A lone tyrosine was the only aromatic residue in this site, which otherwise mixed charged and polar side chains with a few nonpolar ones across helices, loops and a strand. The target was a cysteine-rich secretory family protein from Anseongella ginsenosidimutans, possibly just one domain of it, and the binder was a 112-residue nanobody.

Target sequence: MEQQVVQLVNKYRRSKGLSPLRTDPAMQQEAERHSLNMARGRIPLSHNGFEGRIRNVREKTGVKGRSGENVAEGYKTAREVVDAWIRSPGHRKHMLGAFDLTGVGIVRSRNGNLYFTQLFIAVKYNSK

Starting nanobody: EVQLVESGGGLVQAGGSLRLSCVASGITNPLERMAWYRQPPGNERDWVATILYDKTRYADSVKGRFTVSRDNAKNTLYLQMNSLEPEDTATYYCWDHENQIWGQGTLVTVSS

A model of the two together, with the target as the first chain:
Amino acid sequence: MEQQVVQLVNKYRRSKGLSPLRTDPAMQQEAERHSLNMARGRIPLSHNGFEGRIRNVREKTGVKGRSGENVAEGYKTAREVVDAWIRSPGHRKHMLGAFDLTGVGIVRSRNGNLYFTQLFIAVKYNSK
Amino acid sequence: EVQLVESGGGLVQAGGSLRLSCVASGITNPLERMAWYRQPPGNERDWVATILYDKTRYADSVKGRFTVSRDNAKNTLYLQMNSLEPEDTATYYCWDHENQIWGQGTLVTVSS
Repeated sequence: MEQQVVQLVNKYRRSKGLSPLRTDPAMQQEAERHSLNMARGRIPLSHNGFEGRIRNVREKTGVKGRSGENVAEGYKTAREVVDAWIRSPGHRKHMLGAFDLTGVGIVRSRNGNLYFTQLFIAVKYNSK
Repeated sequence: EVQLVESGGGLVQAGGSLRLSCVASGITNPLERMAWYRQPPGNERDWVATILYDKTRYADSVKGRFTVSRDNAKNTLYLQMNSLEPEDTATYYCWDHENQIWGQGTLVTVSS
């Protein structure tokens, strides 16, 4: 399911003339950790701790560019969550952002609900 | 098509050293964005080290003991592991960021 979310986001980006995002395993791990924390009720559906997740990714990957995050709860398929993010202007802005790397984490709560987190990071290059 | 093949794993006593290799085949570009991960028995895959162009980064648990390097002429990524501890026991995987592919893994067992 996590790879399906990336594939659908990249299909949407391609339809808008944008380069595909590449999956990063450190970003996937941080996204899964956030989804786990929300699924276990440790934090609400939110961006709480976003700076820490990005700091951890930067430490593991060395990339320094801008970042973004989409979260969701309660969708049952990759298509449903991606369609919902497309319809939401704030979430859509991240999907079409000037990013290069992504990671998706999906965790099911004890009630059977799925929690979704997608991280986005640009690989910053100086012009010279 | 791109493939990554790890080798150099095995059984070693605590305090020992191993060098892992990850040979890339079918590539058309340099190995510029590569990483090592490890999966201890019964656990999740954990980040170990990254090489990003001319920069390297390490997990705190391996800093000063492990060194990542590459030889682009041989399309090979290396992980030099020194002062091995039983907690380093895991299957070690290389990751190629440009091609989005894992290797098959090589098992390292560190006995006490």

All structures and binding changes here were computed, and none was checked by experiment. Numbering runs sequentially along each chain, without an antibody scheme. Each candidate was built on the best design so far, called the baseline. The first baseline, the starting nanobody, could not be placed reliably on the target.

## Candidate 1: Trp95His

The predicted outcome of Trp95His, in the binder's CDR3, was a loss of binding. Histidine offered a smaller, more polar ring, but neither version had a reliable pose, so contacts could not explain the loss.

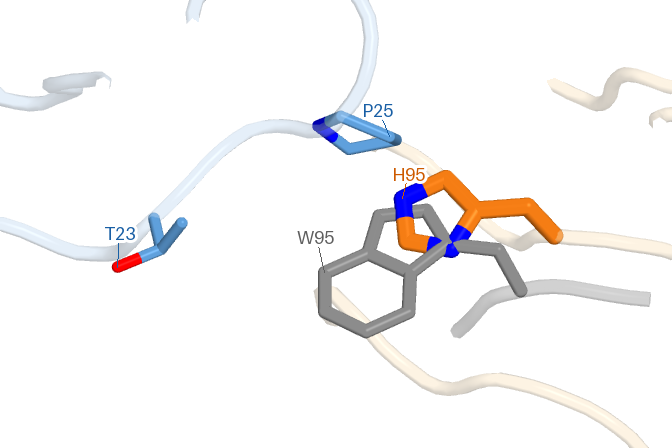
Trp95His near target Thr23 and Pro25, with the old side chain gray, the new one orange and target residues blue. Dashes in these pictures mark polar contacts in a single prediction; some don't hold up in repeat predictions, and the text doesn't count them.

## Candidate 2: Trp95Pro

Versus the baseline, the Trp95Pro variant was probably the weaker binder, according to the prediction. Proline removes a backbone NH and restricts the chain, which may have strained the base of CDR3. The pose remained uncertain.

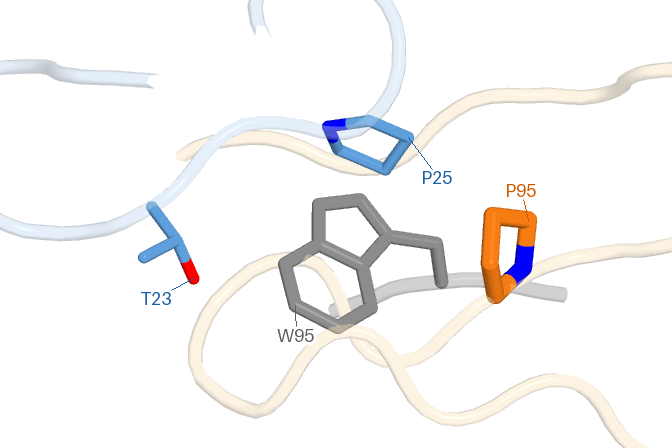
Trp95Pro with target Thr23 and Pro25.

## Candidate 3: Arg57Gln

The binder carrying Arg57Gln showed a predicted loss of affinity. This removed a positive charge from CDR2, but with no dependable pose before or after, the loss could not be traced to a target partner.

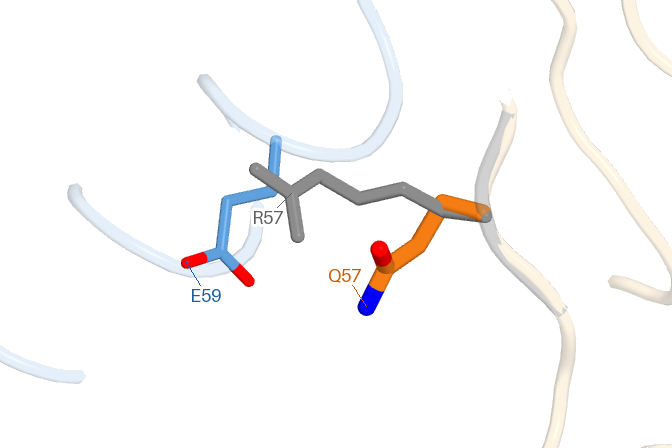
Arg57Gln near target Glu59, with the old binder laid onto the new pose.

## Candidate 4: Trp95Ser

Modelled binding after Trp95Ser was tentatively reduced. Serine gave up nearly all of tryptophan's nonpolar surface, a plausible cost, though the binder still had no settled position.

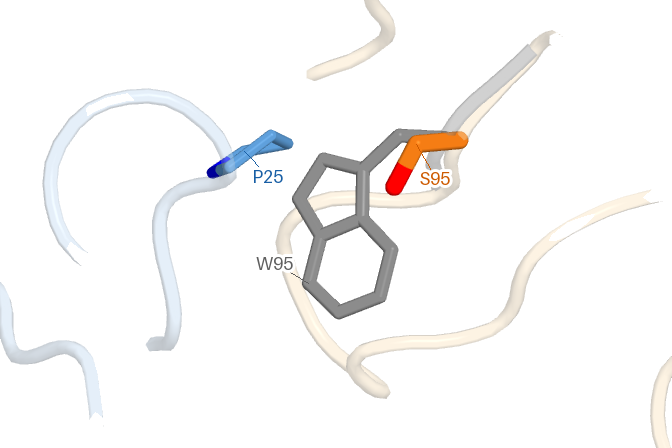
Trp95Ser near target Pro25, with the old binder laid onto the new pose.

## Candidate 5: Trp95Met

For Trp95Met, the predicted call was reduced binding. Methionine kept a hydrophobic side chain, so hydrophobicity alone seemed not to replace the broad, flat indole. With the pose still unresolved, Trp95 stayed.

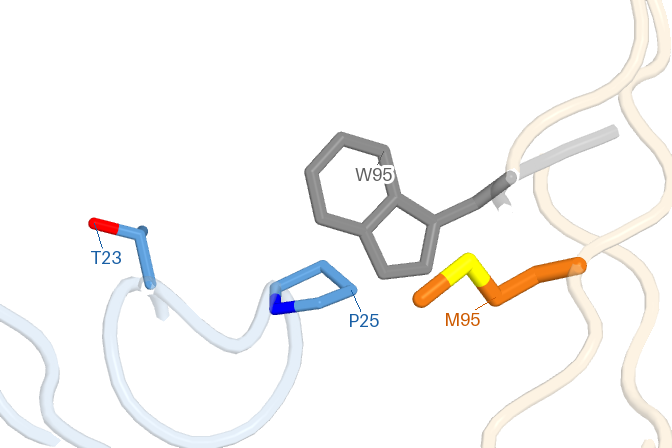
Trp95Met with target Thr23 and Pro25.

## Candidate 6: Arg33Phe

The computed outcome of Arg33Phe, in CDR1, was a large gain in binding. Where the arginine version had no trustworthy pose, the phenylalanine version settled with its ring against target Val63. A nonpolar ring probably suited that valine much better than a flexible, charged side chain that is costly to bury. This became the baseline.

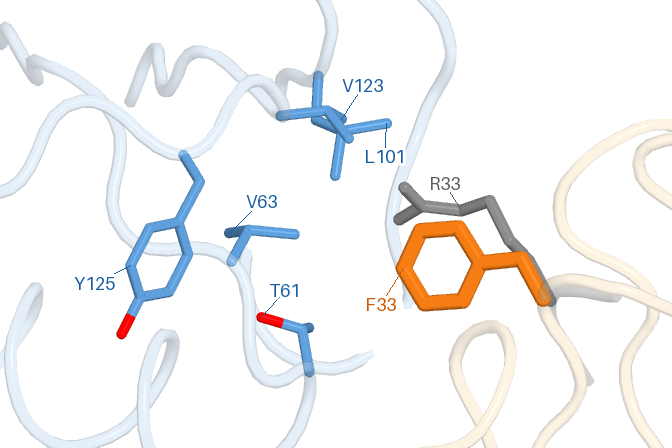
Arg33Phe with target Thr61, Val63, Leu101, Val123 and Tyr125.

## Candidate 7: Phe33Val

Against the new baseline, the Phe33Val variant was predicted to be a much weaker binder. Phe33 had rested on target Val63, and with valine the pose became unreliable again. Removing the original charge was evidently not enough, and the position seemed to need the ring's reach and surface too.

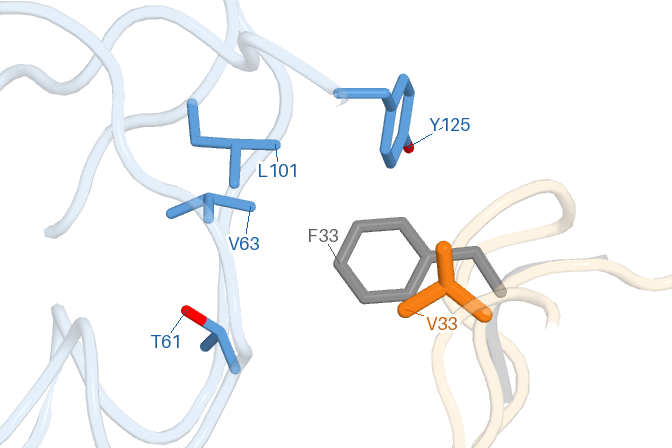
Phe33Val with target Thr61, Val63, Leu101 and Tyr125.

## Candidate 8: Asn29Ser, Lys55Asn and His97Asn

The binder carrying Asn29Ser in CDR1, Lys55Asn in CDR2 and His97Asn in CDR3 showed a predicted gain in affinity. Binder positions 29 and 55 made no consistent target contact before or after. Asn97 kept the hydrogen bond that histidine had made to target Asp24, an amide being a good donor to a carboxylate.

Elsewhere, binder Phe33 gained contact with target Thr61, binder Leu52 with target Val63, and binder Arg57 with target Glu59. Binder Glu98 lost its salt bridge to target Arg22. Closer packing may have outweighed that loss, but no single substitution could be credited. All three were carried forward.

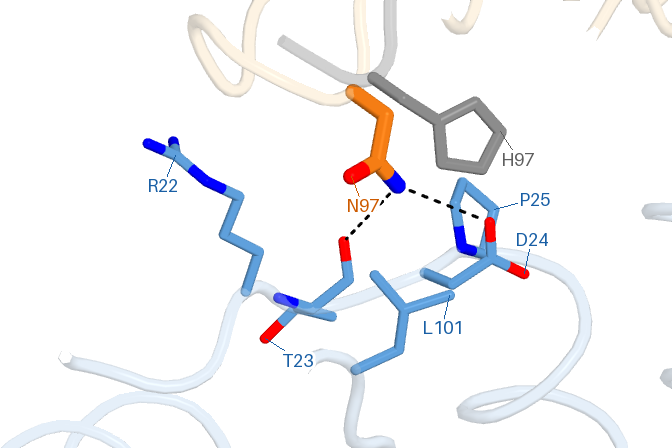
His97Asn with target Arg22, Thr23, Asp24, Pro25 and Leu101.

## Candidate 9: Thr50Asn

Modelled binding after Thr50Asn, in CDR2, was sharply reduced. Thr50 had hydrogen-bonded to the backbone of target Lys60 while lying against target Thr61, and asparagine left no dependable pose. Threonine pairs a short-reach hydroxyl with a methyl group, and the longer amide probably could not fill both roles in that space.

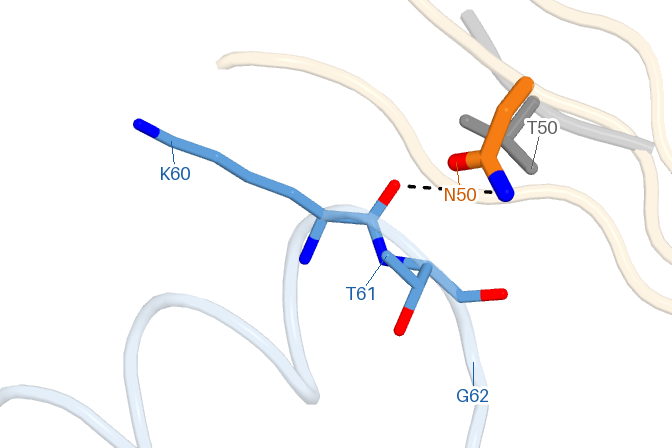
Thr50Asn with target Lys60, Thr61 and Gly62.

## Candidate 10: Tyr53Thr

For Tyr53Thr, also in CDR2, the predicted call was greatly reduced binding. Binder Tyr53 had leaned against target Tyr125, the site's lone aromatic, whereas threonine made no lasting contact. It was probably too short to replace the contact between the tyrosines.

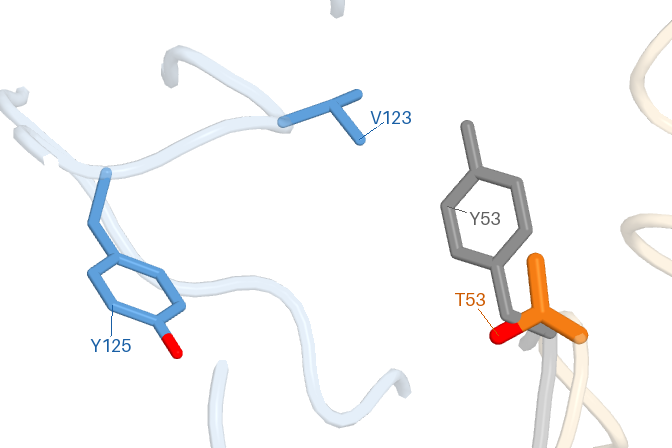
Tyr53Thr with target Val123 and Tyr125.

## Candidate 11: Trp95Tyr

The predicted outcome of Trp95Tyr was a loss of binding. In this baseline, Trp95 lay against target Pro25. Tyrosine kept that contact and added a hydrogen bond to the backbone of target Thr23, so the contacts alone did not explain the loss. Proline rings sit well on aromatic faces, and the larger indole may have been the better partner, consistent with the earlier substitutions here.

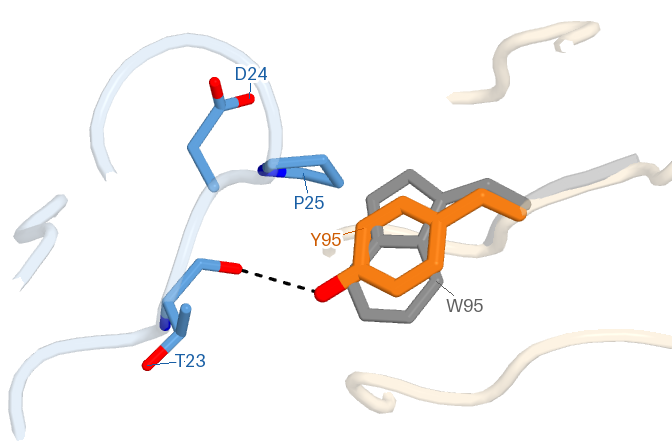
Trp95Tyr with target Thr23, Asp24 and Pro25.

## Candidate 12: Phe33Trp

Versus the baseline, the Phe33Trp variant was probably the weaker binder in the model. Phe33 touched target Thr61, Val63 and Leu101. Tryptophan kept these and reached target Val123, and the salt bridge from binder Glu98 to target Arg22 returned. However, binder Leu52 lost contact with target Val63. The bulkier ring may have disturbed the neighbouring fit, so Phe33 stayed.

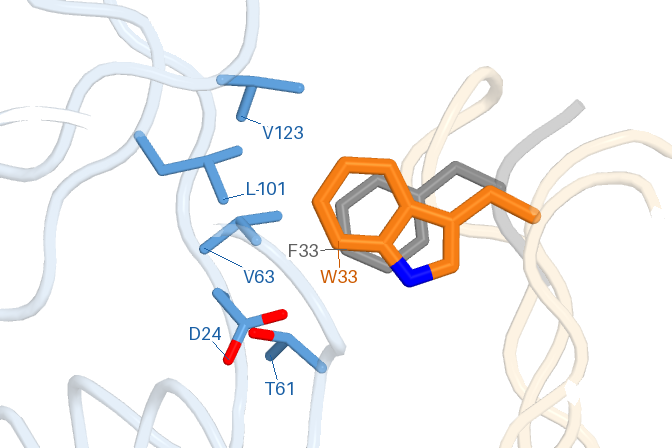
Phe33Trp with target Asp24, Thr61, Val63, Leu101 and Val123.

## Candidate 13: Arg57Gln

Compared with the current baseline, the binder carrying Arg57Gln showed essentially no change in predicted affinity. Arginine had touched target Glu59 and Gly62, while glutamine kept only Gly62. The Glu59 contact therefore seemed to add little here, although the same substitution had been unfavorable in the starting nanobody. Arg57 was retained.

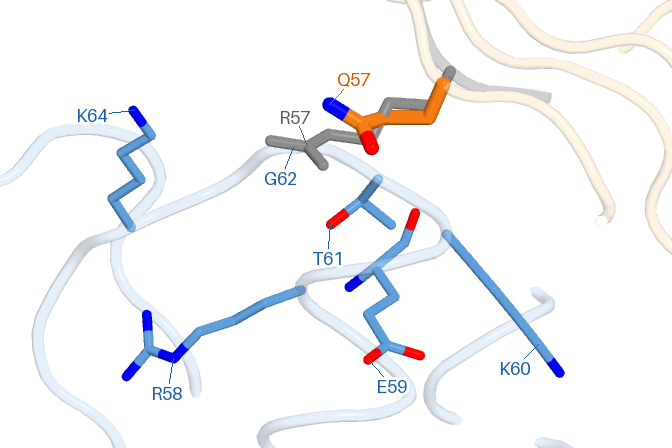
Arg57Gln with target Arg58, Glu59, Lys60, Thr61, Gly62 and Lys64.

## Candidate 14: Phe33Lys

Modelled binding after Phe33Lys was tentatively reduced. The ring's contacts with target Thr61, Val63 and Leu101 disappeared, and lysine put a positive charge near target Arg22. Lost packing and repulsion probably both contributed, which might also explain why the original arginine had fared poorly.

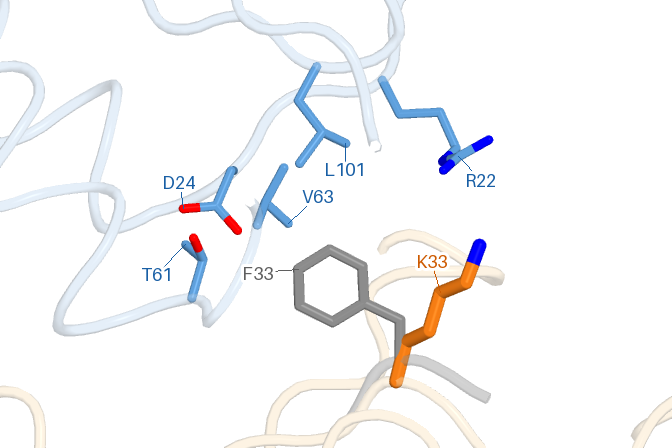
Phe33Lys with target Arg22, Asp24, Thr61, Val63 and Leu101.

## Candidate 15: Asn97Gly

For Asn97Gly, the predicted call was greatly reduced binding. Asparagine had hydrogen-bonded to target Asp24, as histidine had before it, and with glycine the binder could no longer be placed reliably. Glycine has no side chain to make that bond and may also have loosened CDR3.

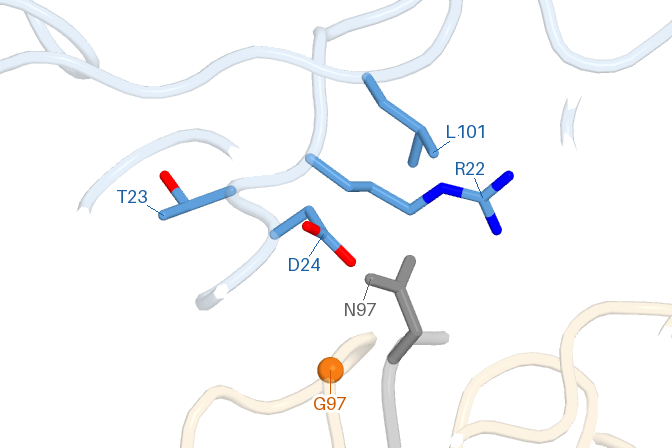
Asn97Gly with target Arg22, Thr23, Asp24 and Leu101.

## Candidate 16: Glu98Val

The computed outcome of Glu98Val, in CDR3, was a gain in binding. Both side chains only grazed target Arg22, so the contacts offered no clear reason. With its salt bridge already absent from the baseline, the glutamate may have been paying to shed water for little return. Val98 was kept.

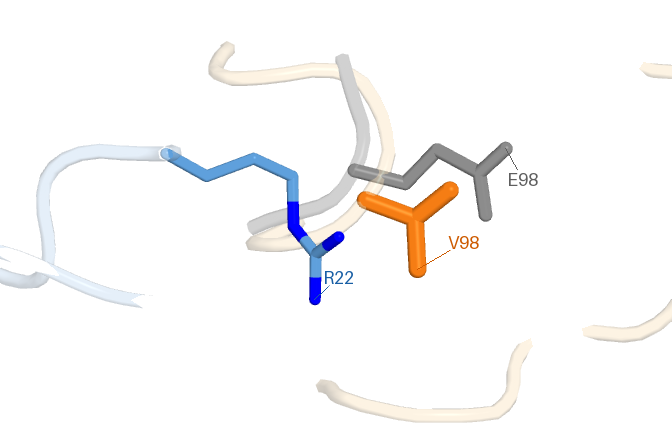
Glu98Val with target Arg22.

## What the predictions favored

The best design overall was candidate 16, carrying Asn29Ser, Arg33Phe, Lys55Asn, His97Asn and Glu98Val. It was predicted to bind far better than the start, with moderate confidence in the modelled interface.

Final nanobody: EVQLVESGGGLVQAGGSLRLSCVASGITSPLEFMAWYRQPPGNERDWVATILYDNTRYADSVKGRFTVSRDNAKNTLYLQMNSLEPEDTATYYCWDNVNQIWGQGTLVTVSS

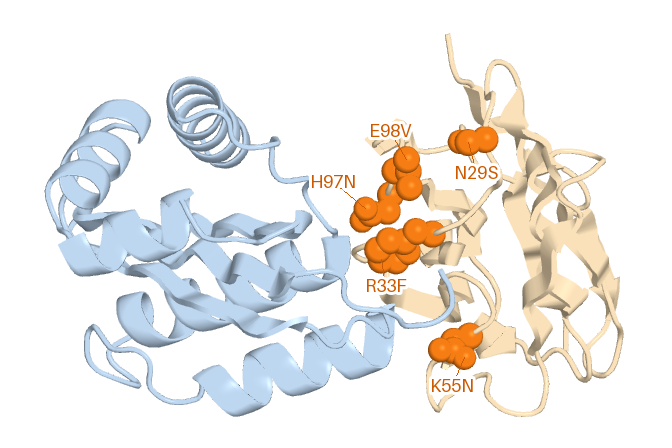
The final complex, with the target pale blue, the binder pale orange and side chains that differ from the start as orange spheres.

The predictions favored a nonpolar ring of moderate size at binder position 33, with phenylalanine covering target Thr61, Val63 and Leu101. Beside it, binder Leu52 lay against target Gly62 and Val63. Target Pro25 was met by aromatics: binder Trp95, which beat every replacement tried, and framework Tyr37 and Trp102.

The favored polar contacts came from neutral side chains. Binder Thr50 and framework Trp47 hydrogen-bonded to the backbone of target Lys60, binder Asn97 to target Arg22 and Asp24, and binder Gln100 to the backbone of target Thr23. Tyrosine was strongly preferred to threonine at binder position 53, although in the final model it was binder Asn55 that touched and hydrogen-bonded to target Tyr125.

Charge pairing seemed less important. Binder Arg57 formed a salt bridge with target Glu59 in the final model, but glutamine had done about as well in candidate 13, and valine beat glutamate at position 98. The predictions argued against a positive, small or oversized side chain at binder position 33, against shrinking Trp95 or Tyr53, and against replacing Thr50 with asparagine or removing the hydrogen-bonding side chain at position 97.